Q: What is the target?

A: It is a putative pre-16S rRNA nuclease from the Patescibacteria group, possibly just one domain of it. All structures and binding effects here are computed, and none is measured.

Q: The sequences come first. The target is: MSYLGLDYGAKQVGVAISEGVQAQGLVVLETKEVIPRLRQITKAHQVHVVVLGLPEGRFKPQVMQFGQEIETQLGLPVVLWDETLSSRQAQTELVKRHTTSKRRRVQEHAVAAAAILADYLSEIKTYDKRKKTFSS

The starting binder, a helical minibinder of 81 residues, is: MESRKELERKAFRYYNLVKGLIATIAYELENVEDEKLKKKAEKEAKRLGKIYRKISSSIENLETLMESREELADIYYKLTN

Co-folded model of the target and the binder:
Amino acid sequence: MSYLGLDYGAKQVGVAISEGVQAQGLVVLETKEVIPRLRQITKAHQVHVVVLGLPEGRFKPQVMQFGQEIETQLGLPVVLWDETLSSRQAQTELVKRHTTSKRRRVQEHAVAAAAILADYLSEIKTYDKRKKTFSS
Amino acid sequence: MESRKELERKAFRYYNLVKGLIATIAYELENVEDEKLKKKAEKEAKRLGKIYRKISSSIENLETLMESREELADIYYKLTN
């Protein structure tokens, strides 16, 4: 049982994967070929949920439409997920630690997808452990 | 004080969280053959649905009401059928 994280861009889509604990970057795909490639990836990893980062601003409608295409064409539920401030800070720190701008640009989408997925997974973990904290 | 936009963002975030948790529970139910484990997972889904409804009823969200109502009805249907 795996989770897939996505960072949607106009030309490239970052892909991350997790079995429920740690999220890691998997690949960067071209947006124009993304659905056939995601079909292969989701089957190979037995993905049950797709976590799609939802940006602020002009790309929000396009990302929401992309999420609907995933649900319709892949038959997988999509979670539209805003990054938290702490997640954005962690992503910024990871980018700063990478030295070369060329390798950093190629990996930035996959790192963003991993950060989005990790943020979602941390919220699920909180719900799993919350039986004692309902009233707080 | 939180603005209306901040409350709507929180409601949208909680809706998506509940959606993801329900999907994960449904996946596990399809792959579990032990009836005791299935009943426990269904109990957790009901508890998550109650939390979602409580949060949604306490937030004013006029702009996304129509979309949220259809999504809430779909979640409720899946939990009760």

Where does it sit?

A: Its first helix lies along the target's strand from Val78 to Trp81, with Leu54 and Asp82 toward one end and Met1 and His48 toward the other. Alongside runs the target helix carrying Glu123 and Ile124.

Q: What is the predicted binding consequence of serine in place of the binder's Ala41?

A: Improvement. Neither residue makes steady contact with the target from this spot in the second helix, so the contacts don't explain the gain. Ser41 joins the parent sequence, the best design so far, on which each new one is built.

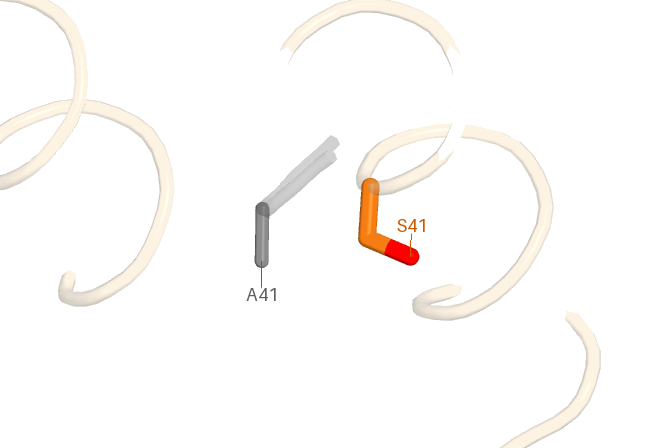
Serine in place of Ala41, with the old side chain gray and the new one orange; target residues, blue in these close-ups, are too distant to appear. Throughout, dashed lines are the polar contacts of just the one model drawn; the text counts only contacts that most of the models share.

Q: Would glutamine in place of Arg69 tighten or loosen the predicted grip?

A: Loosen it. Arg69, in the third helix, rests against the target's Tyr127. Glutamine keeps that contact and adds a backbone hydrogen bond there, while the binder's Asn16 gains contact with Trp81. Those additions leave the decline unexplained, though losing arginine's charge or reach may matter. Arg69 stays.

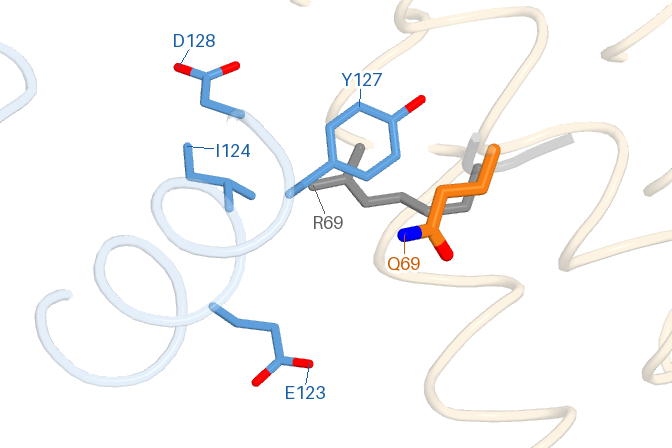
Glutamine in place of Arg69, near the target's Glu123, Ile124 and Tyr127.

Q: Say what phenylalanine in place of Lys19 does to the modelled interaction.

A: It loosens it. From the first helix, Lys19 forms a salt bridge with the target's Glu71 and a hydrogen bond to the backbone of Val78. Phenylalanine lies against Pro77 and Val78 but can make neither bond, and its nonpolar contact seems a poor exchange. Lys19 remains.

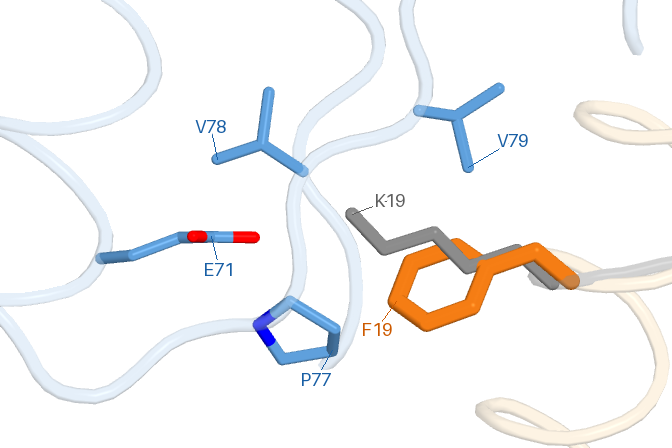
Phenylalanine in place of Lys19, with the target's Glu71, Pro77 and Val78.

Q: Tyrosine in place of Arg13: keep or toss?

A: Keep; predicted binding improves. Arg13, in the first helix, touches the target's Trp81 and forms salt bridges with Asp119 and Glu123. Tyrosine gives up the bridges but spreads across Trp81, Leu85 and Ser86, suggesting that this partly nonpolar patch suits a broad ring. The binder's Arg9 also gains a hydrogen bond to Thr84 and contact with Leu85, and its Tyr77 meets Lys129. Tyr13 enters the parent sequence.

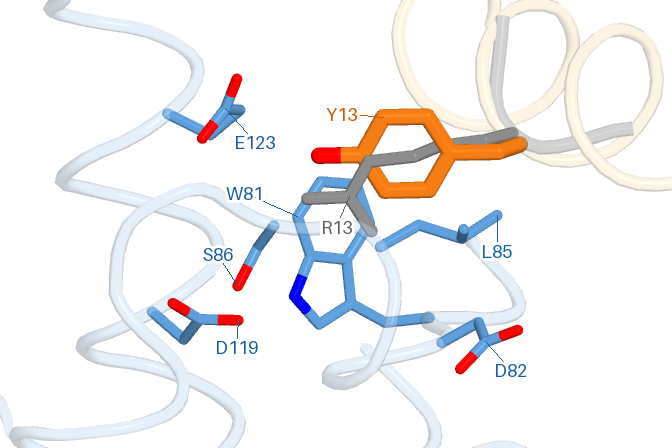
Tyrosine in place of Arg13, among the target's Trp81, Leu85, Ser86, Asp119 and Glu123.

Q: What is the computed effect of glutamine in place of Ala73?

A: None. This third-helix position trades contact with the target's Tyr127 for a hydrogen bond to the backbone of Ile124, and the binder's Tyr13 gains one to Glu123. The gains and loss may roughly cancel. The parent sequence keeps alanine.

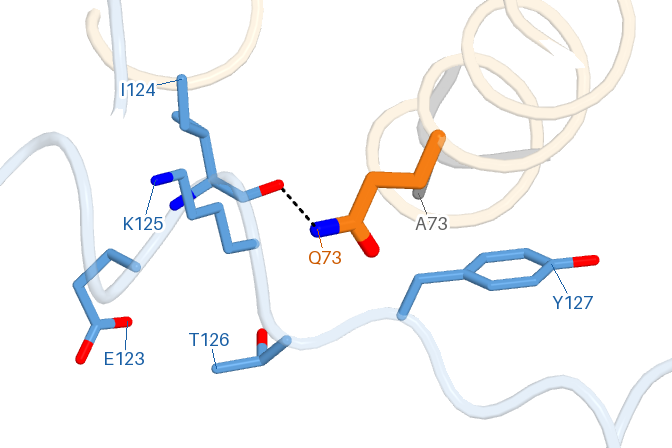
Glutamine in place of Ala73, beside the target's Ile124 and Tyr127.

Q: Take methionine in place of Arg9, valine in place of Asn16, phenylalanine in place of Tyr77 and isoleucine in place of Lys78. Is the expected grip tighter or looser?

A: Far looser, and the binder can no longer be placed reliably. In the parent sequence, Arg9 forms salt bridges with the target's Glu56 and Asp82, Asn16 hydrogen-bonds to the backbone of Leu80, and Tyr77 to Lys129; Lys78 has no steady partner. Nonpolar side chains cannot supply those bonds, a plausible cause, though no single mutation can be blamed. All are dropped.

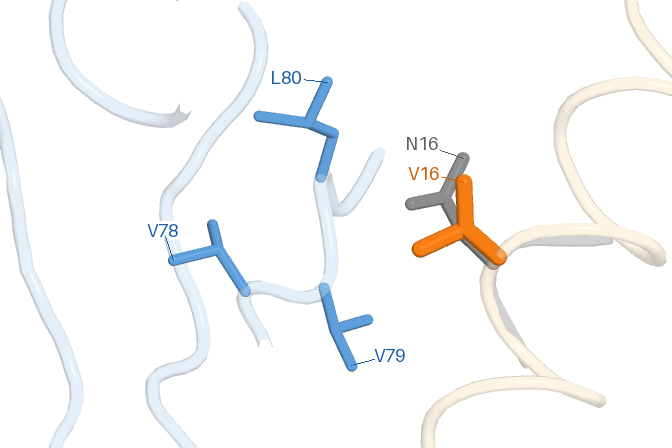
Valine in place of Asn16, laid onto the earlier design's pose beside the target's Val78, Val79 and Leu80.

Q: What does lysine in place of Arg69 do to the predicted interaction?

A: It weakens it. In the current parent sequence, Arg69 hydrogen-bonds to the backbone of the target's Glu123 and Thr126. Lysine only grazes Glu123, and the binder's Tyr77 loses Lys129. Charge alone appears insufficient; arginine's longer, forked tip probably reaches the backbone better. Arginine stays.

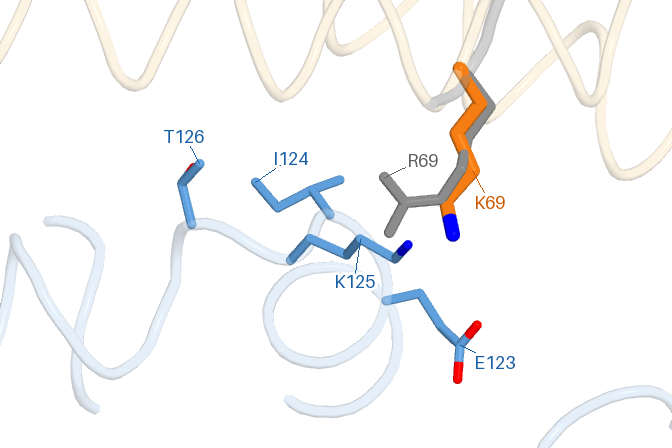
Lysine in place of Arg69, near the target's Glu123 and Thr126.

Q: Tyrosine in place of Arg69: keep or toss?

A: Toss; modelled binding worsens. Tyrosine retains the bond to Glu123's backbone and leans on Tyr127, but loses the bond to Thr126. Elsewhere, the binder's Leu17 gains Tyr120, while Tyr13 loses Ser86 and Tyr77 loses Lys129. A lone hydroxyl may be an incomplete substitute for arginine's tip.

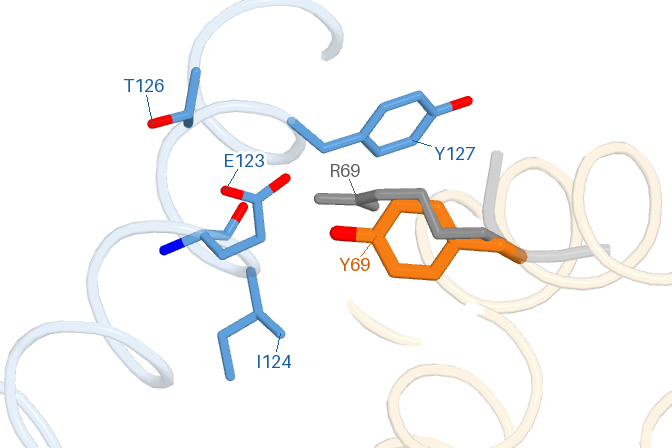
Tyrosine in place of Arg69, with the target's Glu123, Thr126 and Tyr127.

Q: A verdict on the predicted effect of valine in place of Glu28?

A: None. Glu28, late in the first helix, lies against the target's Met1, which valine merely brushes. The binder's Tyr13 swaps Ser86 for Glu123, Arg69 gains Tyr127, and Tyr77 loses Lys129. The Met1 contact from this position seems to matter little. The parent sequence is unchanged.

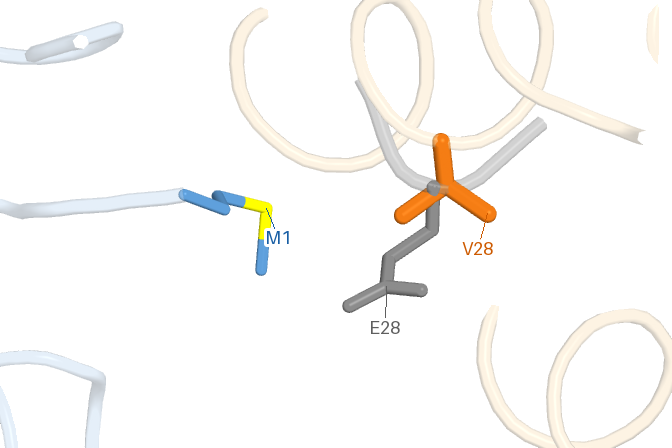
Valine in place of Glu28, next to the target's Met1.

Q: Would histidine in place of Tyr13 tighten or loosen the computed grip?

A: Loosen it. Histidine still meets the target's Trp81 and Leu85 but not Ser86. The binder's Leu21 and Arg69 pick up Tyr127, while Glu28 loses Met1. The smaller, more polar ring probably covers the patch less well, so Tyr13 stays.

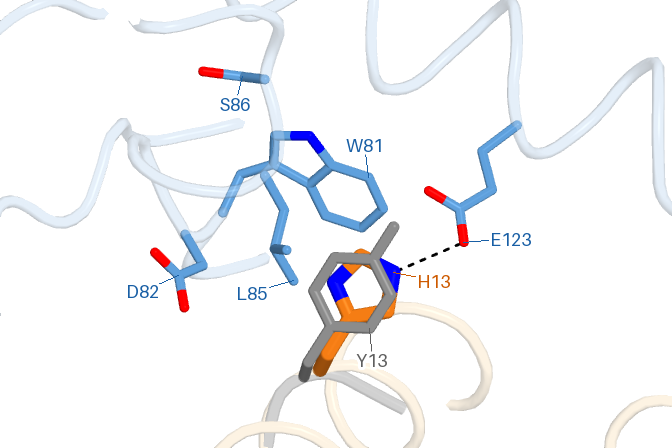
Histidine in place of Tyr13, by the target's Trp81, Leu85 and Ser86.

Q: Say what happens with lysine in place of Tyr13, asparagine in place of Leu21, valine in place of Tyr27 and aspartate in place of Glu28.

A: The predicted interaction loosens greatly, and the binder shifts. Lys13 keeps the target's Trp81 and forms a salt bridge with Glu123, but gives up Leu85 and Ser86. Asn21 meets Tyr127 where leucine met Ile124. Val27 still touches Met1 and His48, whereas Asp28 has no steady partner. The binder's Arg9 also loses Thr84 and Leu85, and Thr24 loses Met1. Reduced nonpolar coverage may be responsible, but the mutations cannot be separated. None is kept.

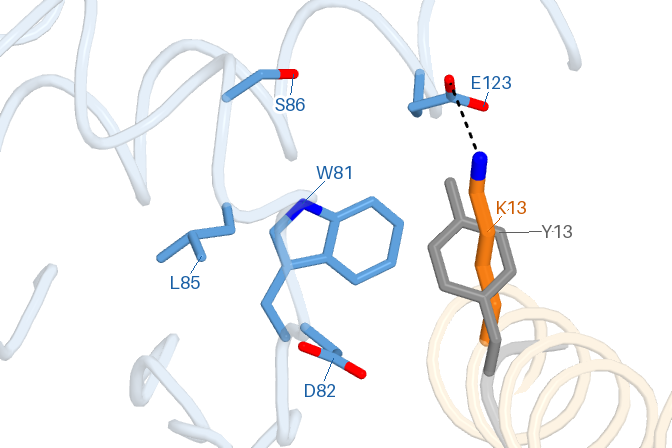
Lysine in place of Tyr13, with the target's Trp81, Leu85 and Glu123.

Q: Methionine in place of Lys19, glutamate in place of Leu21, leucine in place of Ala23 and serine in place of Asp74: keep or toss?

A: Toss; predicted binding is much worse, with no trustworthy placement of the binder. The old residues engage the target's Glu71 and Val78, Ile124, Pro77, and Tyr127, respectively. Removing a salt bridge, putting a charge beside nonpolar Ile124, enlarging the alanine or losing Asp74's hydrogen bond could each contribute.

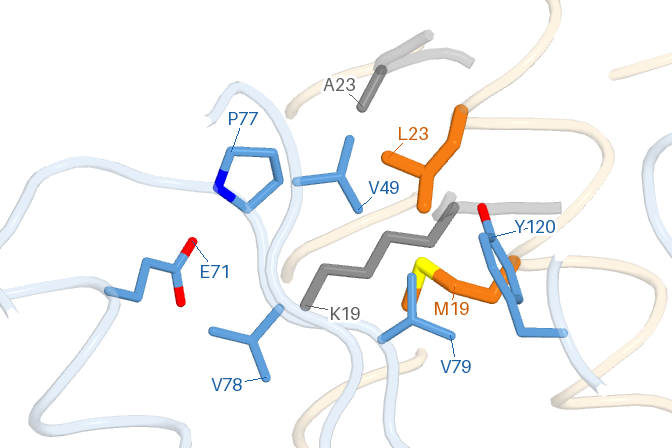
Leucine in place of Ala23 and methionine in place of Lys19, near the target's Val49, Glu71, Pro77 and Val78.

Q: What is the modelled consequence of glutamine in place of Ala23?

A: Decline. It is a large one, although both residues touch the target's Pro77. The binder's Tyr13 loses Ser86 and Tyr77 loses Lys129, but that also happens harmlessly with valine in place of Glu28. A likelier explanation is that the first helix sits too close here for a long side chain. Ala23 stays.

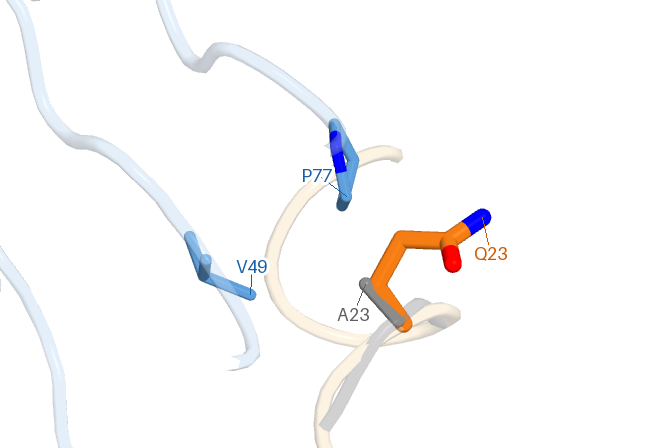
Glutamine in place of Ala23, beside the target's Val49 and Pro77.

Q: Consider arginine in place of Lys38, tyrosine in place of Ser56, tyrosine in place of Arg69 and glutamine in place of Ala73. Is the predicted grip tighter or looser?

A: Tighter. Positions 38, in the second helix, and 56, in a loop, have no steady target contact before or after. Tyr69 keeps the bond to Glu123's backbone, while Gln73 leaves Tyr127 and bonds to the backbone of Ile124 and Thr126. The binder's Tyr13 gains a hydrogen bond to Glu123 and Leu17 gains Tyr120, though Arg9 loses Leu85 and Thr24 loses Met1.

Alone, Tyr69 is unfavorable and Gln73 neutral. Perhaps glutamine takes over the Thr126 bond that tyrosine cannot make, but the distant mutations may also contribute. All four join the parent sequence.

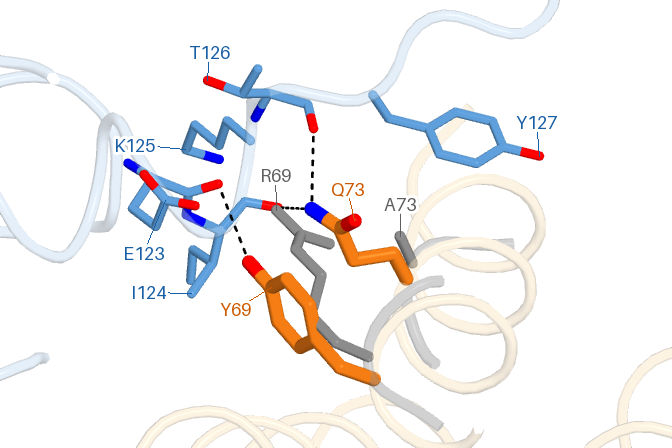
Tyrosine in place of Arg69 and glutamine in place of Ala73, along the target's Glu123 to Tyr127.

Q: What do histidine in place of Lys10, leucine in place of Phe12, arginine in place of Tyr13 and asparagine in place of Tyr27 do to the expected interaction?

A: They loosen it greatly. His10 loses lysine's faint contact with the target's Leu85. Phe12 covers Leu54 and Leu80, whereas leucine only skims Leu54. Arg13 keeps Trp81 and Leu85 and forms a salt bridge with Glu123, and Asn27 keeps Met1 and His48. The binder's Leu21 leaves Ile124, and Gln73 loses its backbone bonds. Removing aromatic rings may unsettle the helix's fit, though the blame cannot be divided. The parent sequence stands.

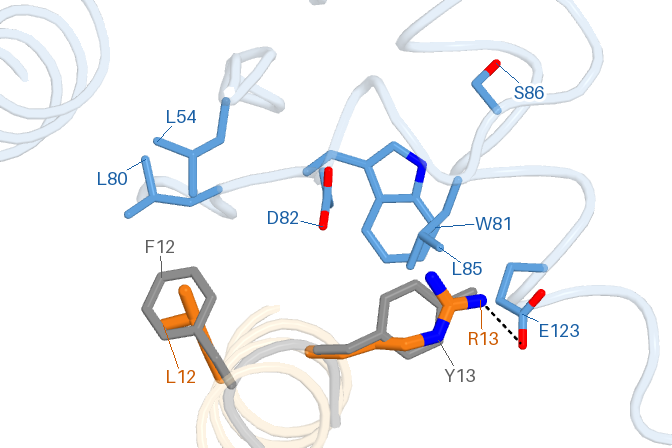
Arginine in place of Tyr13 and leucine in place of Phe12, with the target's Leu54, Leu80, Trp81, Leu85 and Glu123.

Q: Tryptophan in place of Arg9, arginine in place of Phe12, tyrosine in place of Glu28 and histidine in place of Tyr76: keep or toss?

A: Toss; computed binding is far worse, and the binder's position becomes uncertain. Tryptophan cannot replace Arg9's salt bridges with the target's Glu56 and Asp82, and arginine brings charge to the position facing Leu54 and Leu80. Both mismatches are plausible causes, but Tyr76's hydrogen bond to Lys125 and Glu28's light contact with Met1 are also at stake.

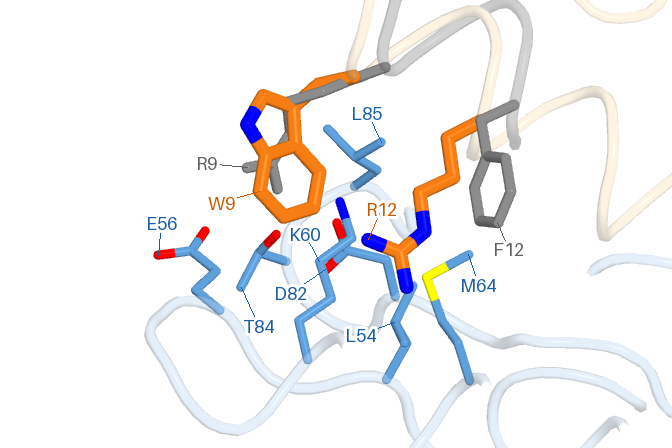
Tryptophan in place of Arg9 and arginine in place of Phe12, laid onto the earlier design's pose near the target's Leu54, Glu56 and Asp82.

Q: Which design is best overall?

A: The one carrying Tyr13, Arg38, Ser41, Tyr56, Tyr69 and Gln73. It is predicted to bind far better than the start, with a confidently modelled interface.

Its sequence is: MESRKELERKAFYYYNLVKGLIATIAYELENVEDEKLRKKSEKEAKRLGKIYRKIYSSIENLETLMESYEELQDIYYKLTN

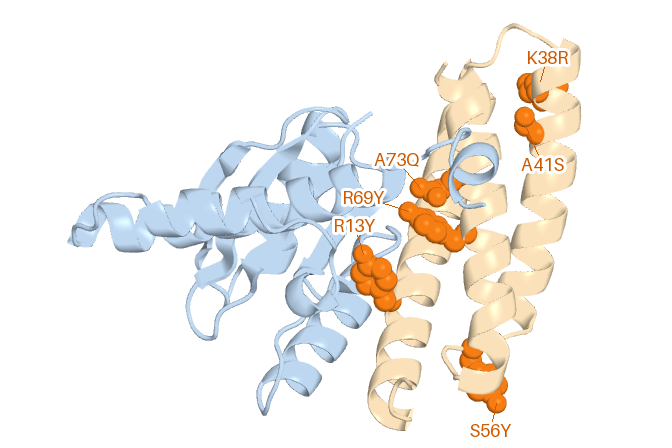
The final complex, with the target pale blue, the binder pale orange and the side chains that differ from the start as orange spheres.

Q: What does this target want from a binder?

A: In the binder's first helix, the predictions favor tyrosine at 13 against the target's Trp81 and Leu85, lysine at 19 for Glu71 and the Val78 backbone, and a small alanine at 23 against Pro77. They also favor keeping Arg9 by the acidic Glu56 and Asp82, Phe12 and Leu21 on nonpolar patches, and Asn16 at the Leu80 backbone, though these are changed only in groups.

In the third helix, they favor hydrogen-bond donors toward the target's backbone from Glu123 to Thr126: Arg69 or, better, Tyr69 with Gln73, accompanied by Arg38 and Tyr56. They argue against bulk at 23, histidine at 13, replacing Arg69 alone, and trading well-placed polar bonds for nonpolar contact.